The binder covers a largely helical face of Cas2, a bacterial CRISPR-associated endoribonuclease. One helix offers basic side chains interspersed with tyrosines, and another offers leucines and a proline beside acidic residues. The binder is an antibody Fv. All structures and binding effects here are inferred by computation, not observed in experiments.

Target sequence: MRSVYLVAYDISCPKRYRKIYPIMRGYGEALQYSVFRSELTDTELHSLKELLWPLLNHDEDRVMIVDLGPIEGRGDNCVEFWGDPIVTPHERSATII

Starting design: VH: QVQLQESGPGLVKPSETLSLTCTVSGFSLSSFLAHWVRQAPGKGLEWLGVIDSFEPNFYNTPFTSRLTISVDTSKNQFSLKLSSVTAADTAVYYCARNIFGYLDHWGQGTLVTVSS VL: EIVLTQSPDFQSVTPKEKVTITCRASQSLILLFHWYQQKPDQSPKLLIKHVSTLDSGIPSRFSGSGSGTDFTLTINSLEAEDAATYYCQQFDDYPYTFGQGTKLEIK

Folding the sequences together gives this model.
Amino acid sequence: MRSVYLVAYDISCPKRYRKIYPIMRGYGEALQYSVFRSELTDTELHSLKELLWPLLNHDEDRVMIVDLGPIEGRGDNCVEFWGDPIVTPHERSATII
Amino acid sequence: QVQLQESGPGLVKPSETLSLTCTVSGFSLSSFLAHWVRQAPGKGLEWLGVIDSFEPNFYNTPFTSRLTISVDTSKNQFSLKLSSVTAADTAVYYCARNIFGYLDHWGQGTLVTVSS
Amino acid sequence: EIVLTQSPDFQSVTPKEKVTITCRASQSLILLFHWYQQKPDQSPKLLIKHVSTLDSGIPSRFSGSGSGTDFTLTINSLEAEDAATYYCQQFDDYPYTFGQGTKLEIK
């Protein structure tokens, strides 16, 4: 079962950012600077956490992971986008690859 | 099917600009990072640079003054321009997709020979 | 710059033997270390990702291990199709670098 997650991070070191960013691009879609939408199974979420954890400086960096629930339920229907968003909610839910 | 394909002239004269294009399919360049890597005949792999739609491009140090990588998301293409080429720039040039911190798909490569 | 030094540069091997290739990094790496296989006249192919995870479709005779500065690729029972050049690669720090390569040939 896939659920929708928002993953937001604040990485102050450019070198650590460059390591984390490609991982996040593989696991999800950028919604805004350092905020990603990911459609993940429990196993994929575990894999993402395993990749991110050792790459962080736990004194300086912040990562927030929000479970929005199953894709077929509420999912990200509770999320509003104002201004000029990068993608629309419908486009982000489409399978591209 | 994820695919990448390099294209461009196979022969470039010294002091001119080498120009290559990577055309991708099966994924969006707005969603994934892409790299250029080259291999001189009989030699190892040399990383050239990475393109990103949200962050500045990064180039390998010897190339910072000569290399430009750019992207055209409407054509699903990204490009490499290397100015002031010499015979040392003769190589097979690859484009590759970065996912999860590794290069999971590579193009077939295109040989560029720098010769008068 | 992180230098990756592979050993050996070249090895002539007999089928069904165990082959070990090492890669030493000039500084400690975390996770972002990979192995690629390149057969003659072909582009590189991802073999092992994140130190030890086999890419999809890679035979189980391949394995990767290591941590810190010392990494190993093992082929437990070499097959003729494994004749290739093997490269280690790091994405830990800019500029990203490859090892110089290890060429395996069949005796």

Numbering is sequential along each chain and follows no antibody scheme. Binder residues carry VH or VL, and unprefixed residues belong to Cas2. Each round changes the incumbent, the best design so far, and is compared with it.

Round 1 tries VH S53G + VL D93E. The serine grazes R25, while the aspartate forms salt bridges with K15 and R18. Computed binding goes down, and the starting design stays. The variant cannot be placed reliably, so its contacts offer no explanation.

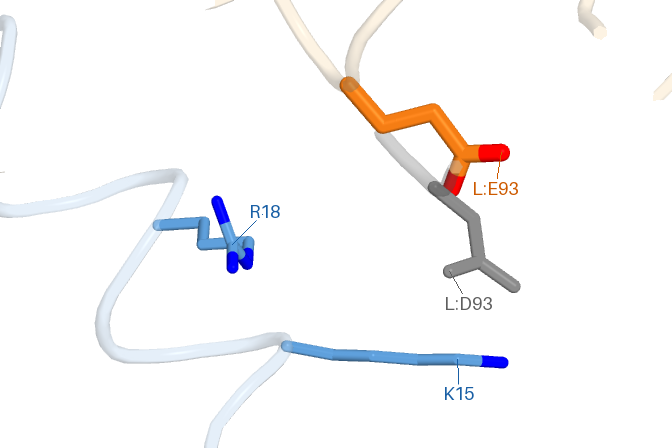
VL D93E near K15 and R18, with the old side chain gray, the new one orange and target residues blue. The close-ups each come from a single predicted structure, whose polar contacts are dashed; the text counts only contacts that most of the models share.

Round 2 makes VH G101Y, at a CDR-H3 glycine that lightly touches P22 and I23. The change is predicted to impair binding and is dropped. No dependable pose emerges; a tyrosine may be too large so close to the helix.

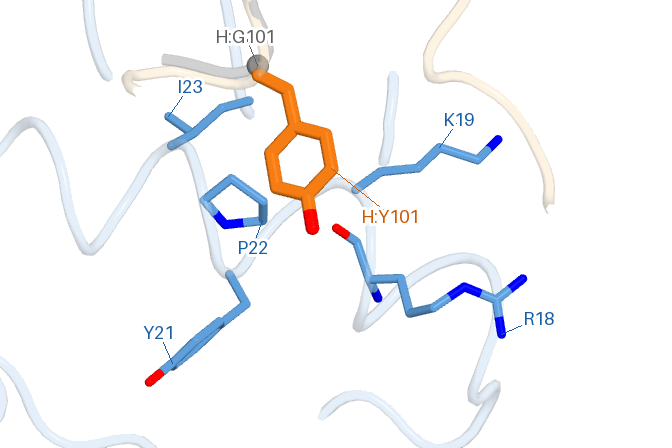
VH G101Y beside Y21, P22 and I23.

Round 3 combines VH S53Q + VL I30L + VL D92A. The serine grazes R25, the isoleucine rests on P54 and L55, and the aspartate pairs with K19. Predicted affinity rises, making this the incumbent. VH Q53 has no steady contact, VL L30 keeps P54, and VL A92 gives up the salt bridge. The binder shifts, gaining hydrogen bonds between the VH F100 and G26 backbones and from VH R97 to the I96 backbone. The new seating may outweigh the losses, but no single change can take the credit.

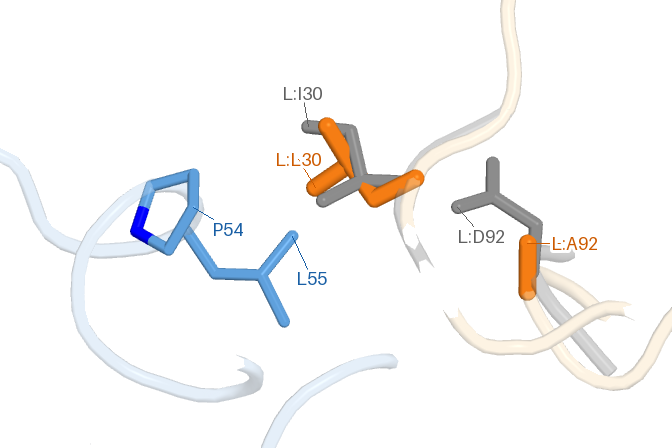
VL I30L + VL D92A, with P54 and L55.

Round 4 tests VH F100Y + VL L31I. The phenylalanine bonds to G26 through its backbone and lies against Y27, E44 and I97; the leucine covers E50 and L51. The calculation disfavors the pair, which is discarded. Without a reliable pose, the added hydroxyl and the altered branching both remain suspects.

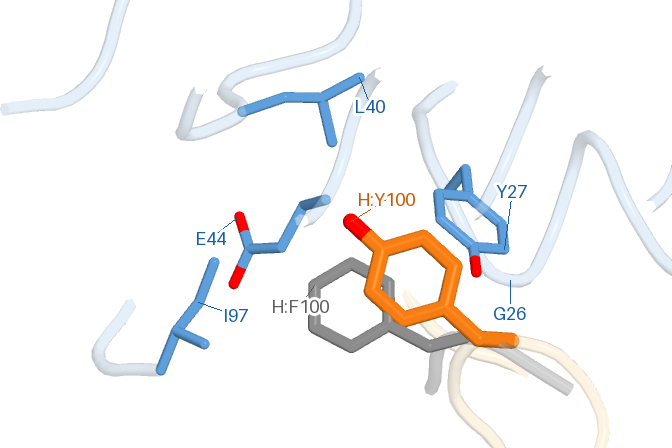
VH F100Y among G26, Y27, E44 and I97.

Round 5 introduces VH F32Y, where the CDR-H1 phenylalanine leans on T95. Predicted affinity falls sharply, and the incumbent stands. The variant's placement is uncertain, though these surroundings may accommodate a hydroxyl poorly.

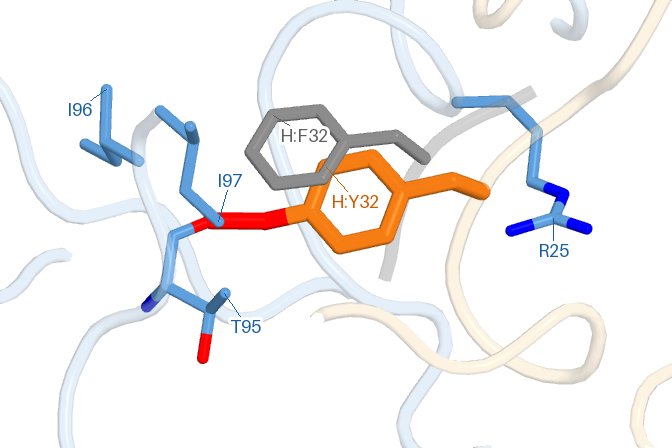
VH F32Y near R25, T95, I96 and I97.

Round 6 makes VH G101A + VH Y102A. The glycine now skims G26, and the tyrosine has no steady target contact. Computed binding goes up markedly, and both changes are kept. VH A101 nestles against I23, while VH A102 still lacks a stable partner. Elsewhere, VL H50 gains a hydrogen bond to S47 and VH F58 leaves R18. A methyl group plausibly fills a small hydrophobic gap, although removing the tyrosine may also contribute.

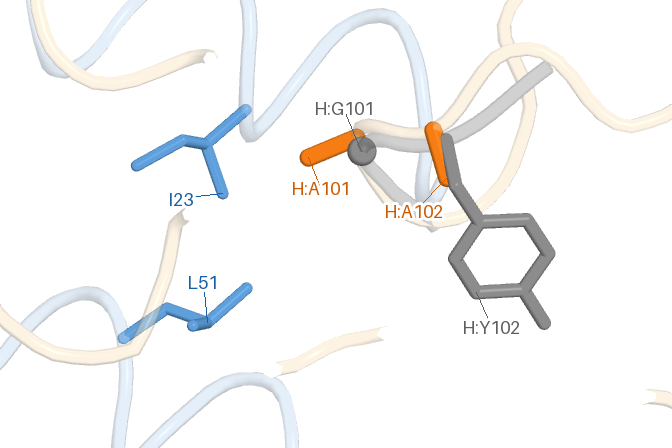
VH G101A + VH Y102A, with I23 and L51.

Round 7 tries VH D52F + VH F54H + VL H50Y. The aspartate hydrogen-bonds to Y21 and pairs with R25, the phenylalanine contacts R25, A30 and I86, and the histidine bonds to S47 and touches L51. The set is predicted to be deleterious and is dropped. In a shifted pose, VH F52 meets Y21 and P22, VH H54 has no steady partner, and VL Y50 keeps only L51. The backbone bond from VH F100 to G26 also disappears. The new packing probably cannot repay the lost polar contacts.

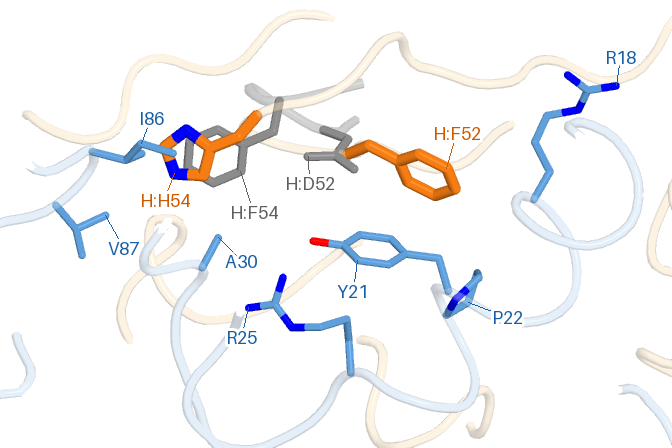
VH D52F + VH F54H around Y21, P22, R25, A30 and I86.

Round 8 tests VH I99R, at an isoleucine that only brushes G26. The change is predicted to improve binding and joins the incumbent. The arginine hydrogen-bonds to the G26 backbone, and VH F58 returns to R18. These gains apparently outweigh any repulsion from nearby R2.

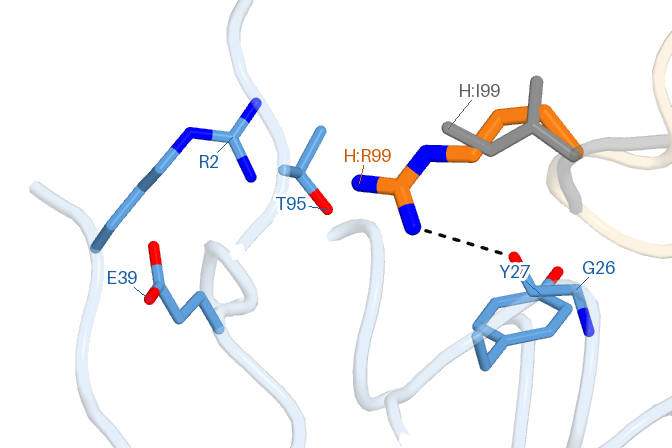
VH I99R near R2, G26, Y27 and E39.

Round 9 combines VH G26D + VH S28N + VL L32M. The glycine grazes I96, the serine has no steady contact, and the leucine spans I23 and L51. Computed binding goes down, so none is kept. Neither new VH residue engages the target, and the methionine moves to L55. CDR-H3 loses its hydrogen bonds from VH N98 and VH R99 and its packing on I23, which likely costs more than a new bond from the VL A92 backbone to K19 returns.

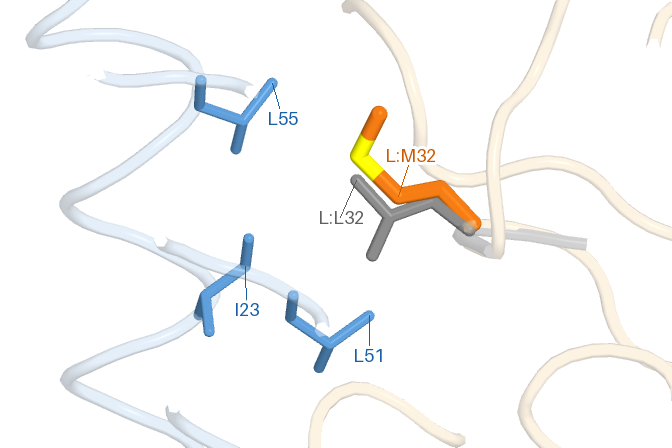
VL L32M among I23, L51 and L55.

Round 10 makes VH L29D + VH R99F + VL L31V. VH L29 skims R25, the arginine bonds to G26, and VL L31 covers E50 and L51. The calculation strongly disfavors the set, leaving the incumbent in place. There is no trustworthy pose. Phenylalanine cannot supply a side-chain hydrogen bond, but its share of the loss is unknown.

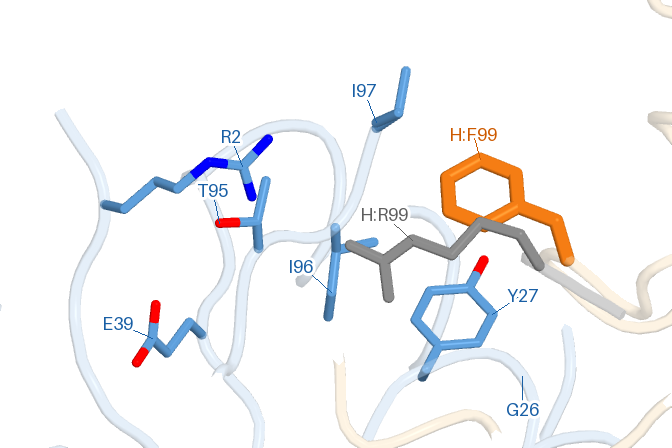
VH R99F near R2, G26, Y27 and E39.

Round 11 tries VH R99Y + VH A101V + VL Y94W, at residues that contact G26, I23 and P22, respectively. Predicted affinity falls steeply, and the set is rejected. The valine reaches both I23 and Y27, but the two new aromatics make only glancing contacts. Hydrogen bonds from VH N98 to P22 and from VL H50 to S47 vanish, suggesting that the added bulk disturbs the fit.

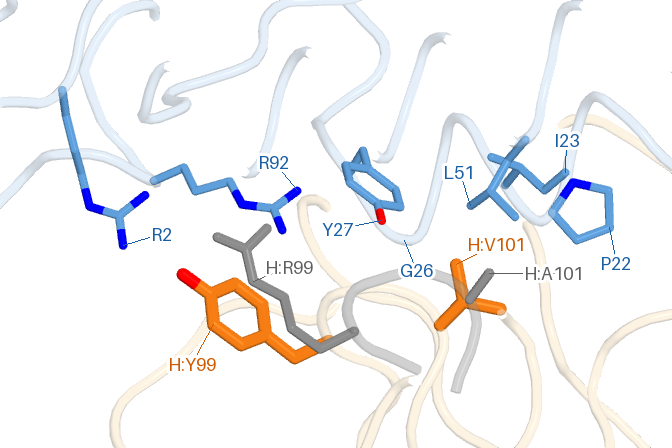
VH R99Y + VH A101V, with I23, G26, Y27 and R92.

Round 12 pairs VL L31V + VL D93E. The leucine lies on E50 and L51, while the aspartate forms a salt bridge with R18 and touches K19. The pair is predicted to be strongly deleterious and is dropped. The shorter valine retains only L51, and the longer glutamate moves its salt bridge to K19. Side-chain length therefore seems to matter at one or both positions.

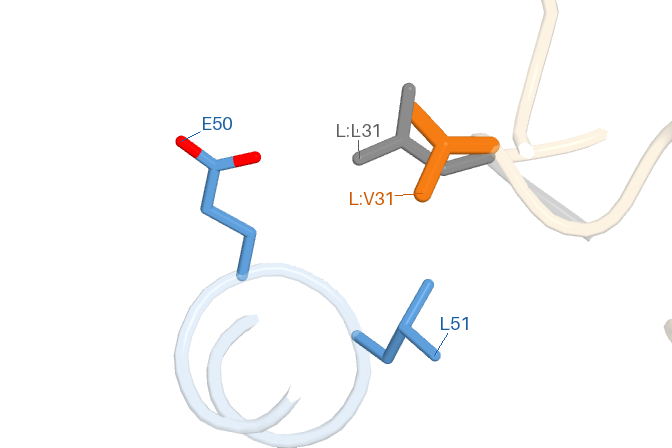
VL L31V beside E50 and L51.

Round 13 tests VH F100I, where the ring rests against Y27 and E44 and the backbone bonds to G26. Computed binding drops sharply, so phenylalanine stays. The variant has no reliable placement; a branched aliphatic side chain probably cannot reproduce the ring's broad, flat contact.

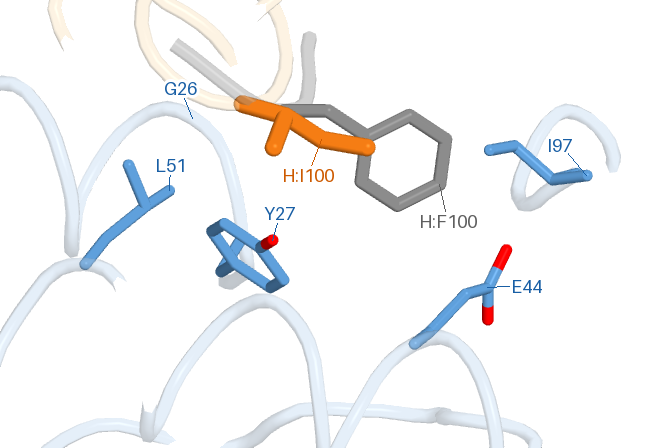
VH F100I among G26, Y27 and E44.

Round 14 introduces VL L30H, at a CDR-L1 leucine resting on P54. The change is predicted to be neutral and is not adopted. Histidine keeps P54 and adds a hydrogen bond to the E50 backbone, perhaps only repaying the cost of removing water from a polar ring.

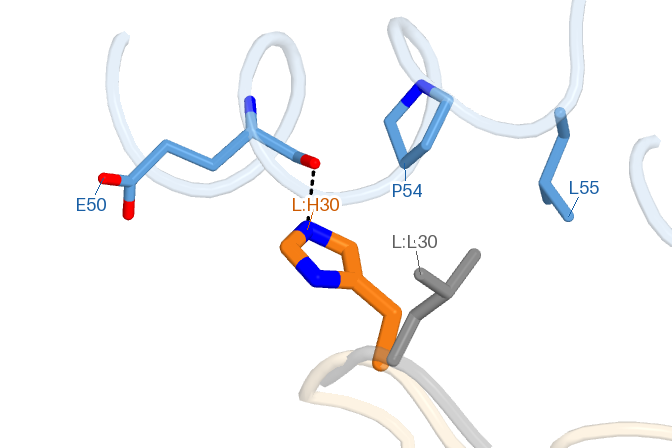
VL L30H near E50, P54 and L55.

Round 15 combines VH L33A + VH N98D + VH R99L. The leucine contacts R25, while the asparagine and arginine bond to the backbones of P22 and G26. The set is predicted to impair binding severely and is discarded. No pose is dependable, but neither aspartate nor leucine offers a side-chain donor for a backbone carbonyl, which may explain part of the loss.

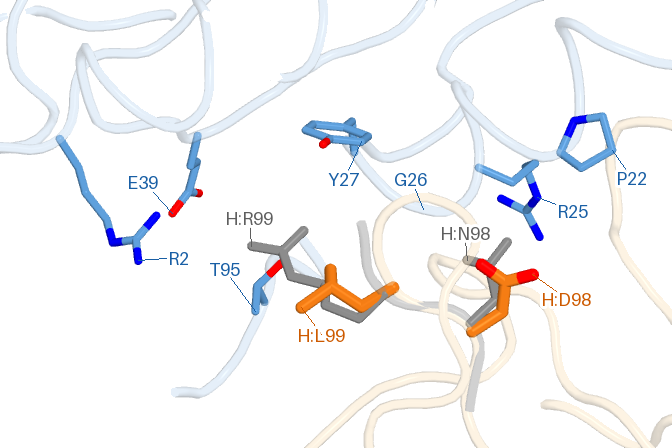
VH N98D + VH R99L, with P22, R25 and G26.

Round 16 makes VH L33Q + VH Q53L + VL Y94D. The leucine lies against R25, the glutamine has no steady contact, and the tyrosine covers P22. Predicted affinity is about the same, and the incumbent stays. VH Q33 keeps R25 and VH L53 grazes it. VL D94 pairs with R18 as VL D93 loses that bridge, and VH R99 loses its bond to G26. The gains and losses appear to cancel.

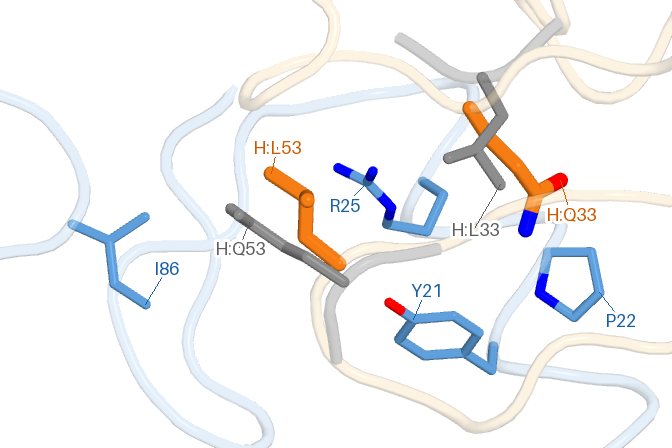
VH L33Q + VH Q53L around Y21, P22, R25 and I86.

Round 17 revisits VH F32Y, with the phenylalanine now only brushing R25 and G26. Computed binding is essentially unchanged, and the change is not kept. Tyrosine makes the same light contacts. The contrast with round 5 suggests that the hydroxyl is tolerated once the ring no longer leans on T95.

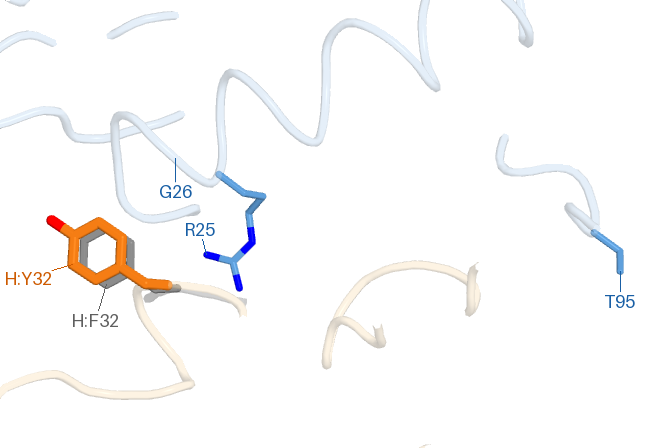
VH F32Y near R25, G26 and T95.

The best design overall is the incumbent from round 8, carrying VH S53Q + VH I99R + VH G101A + VH Y102A + VL I30L + VL D92A. Its predicted binding is far better than the starting design's, and its interface is modelled with confidence.

Final design: VH: QVQLQESGPGLVKPSETLSLTCTVSGFSLSSFLAHWVRQAPGKGLEWLGVIDQFEPNFYNTPFTSRLTISVDTSKNQFSLKLSSVTAADTAVYYCARNRFAALDHWGQGTLVTVSS VL: EIVLTQSPDFQSVTPKEKVTITCRASQSLLLLFHWYQQKPDQSPKLLIKHVSTLDSGIPSRFSGSGSGTDFTLTINSLEAEDAATYYCQQFADYPYTFGQGTKLEIK

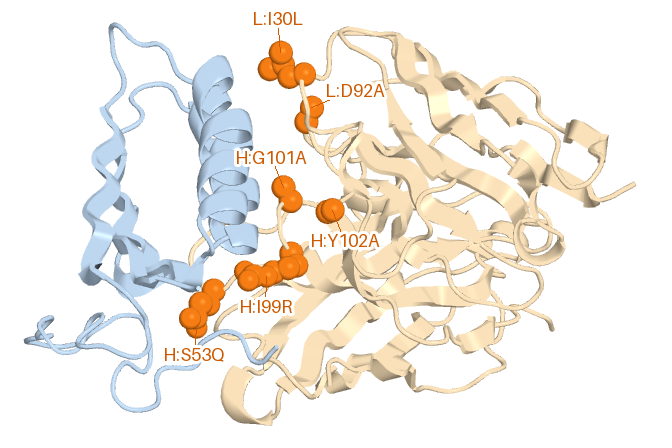
The whole final complex, with Cas2 pale blue, the binder pale orange and side chains that differ from the start as orange spheres.

Against this face of Cas2, the predictions favor a CDR-H3 that fits closely along the helix from P22 to Y27. That means hydrogen-bond donors at VH N98 and VH R99 for the target backbone, a phenyl ring at VH F100 against Y27 and E44, and a small side chain at VH A101 against I23.

Around this center, the favored design meets the basic helix with short acids, VH D52 at R25 and VL D93 at R18, while VH E55 bonds to Y17 and the aromatic VH F54 covers A30 and I86. On the other helix, leucines VL L31 and VL L32 cover L51, and VL H50 bonds to S47. VL position 30 accepts either leucine or histidine.

The calculations argue against tyrosine at VH position 101 and isoleucine at VH position 100. With less certainty, because the changes come in groups, they also disfavor removing the CDR-H3 donors, trading the polar contacts of VH D52 for bulk, and reshaping the leucines over L51.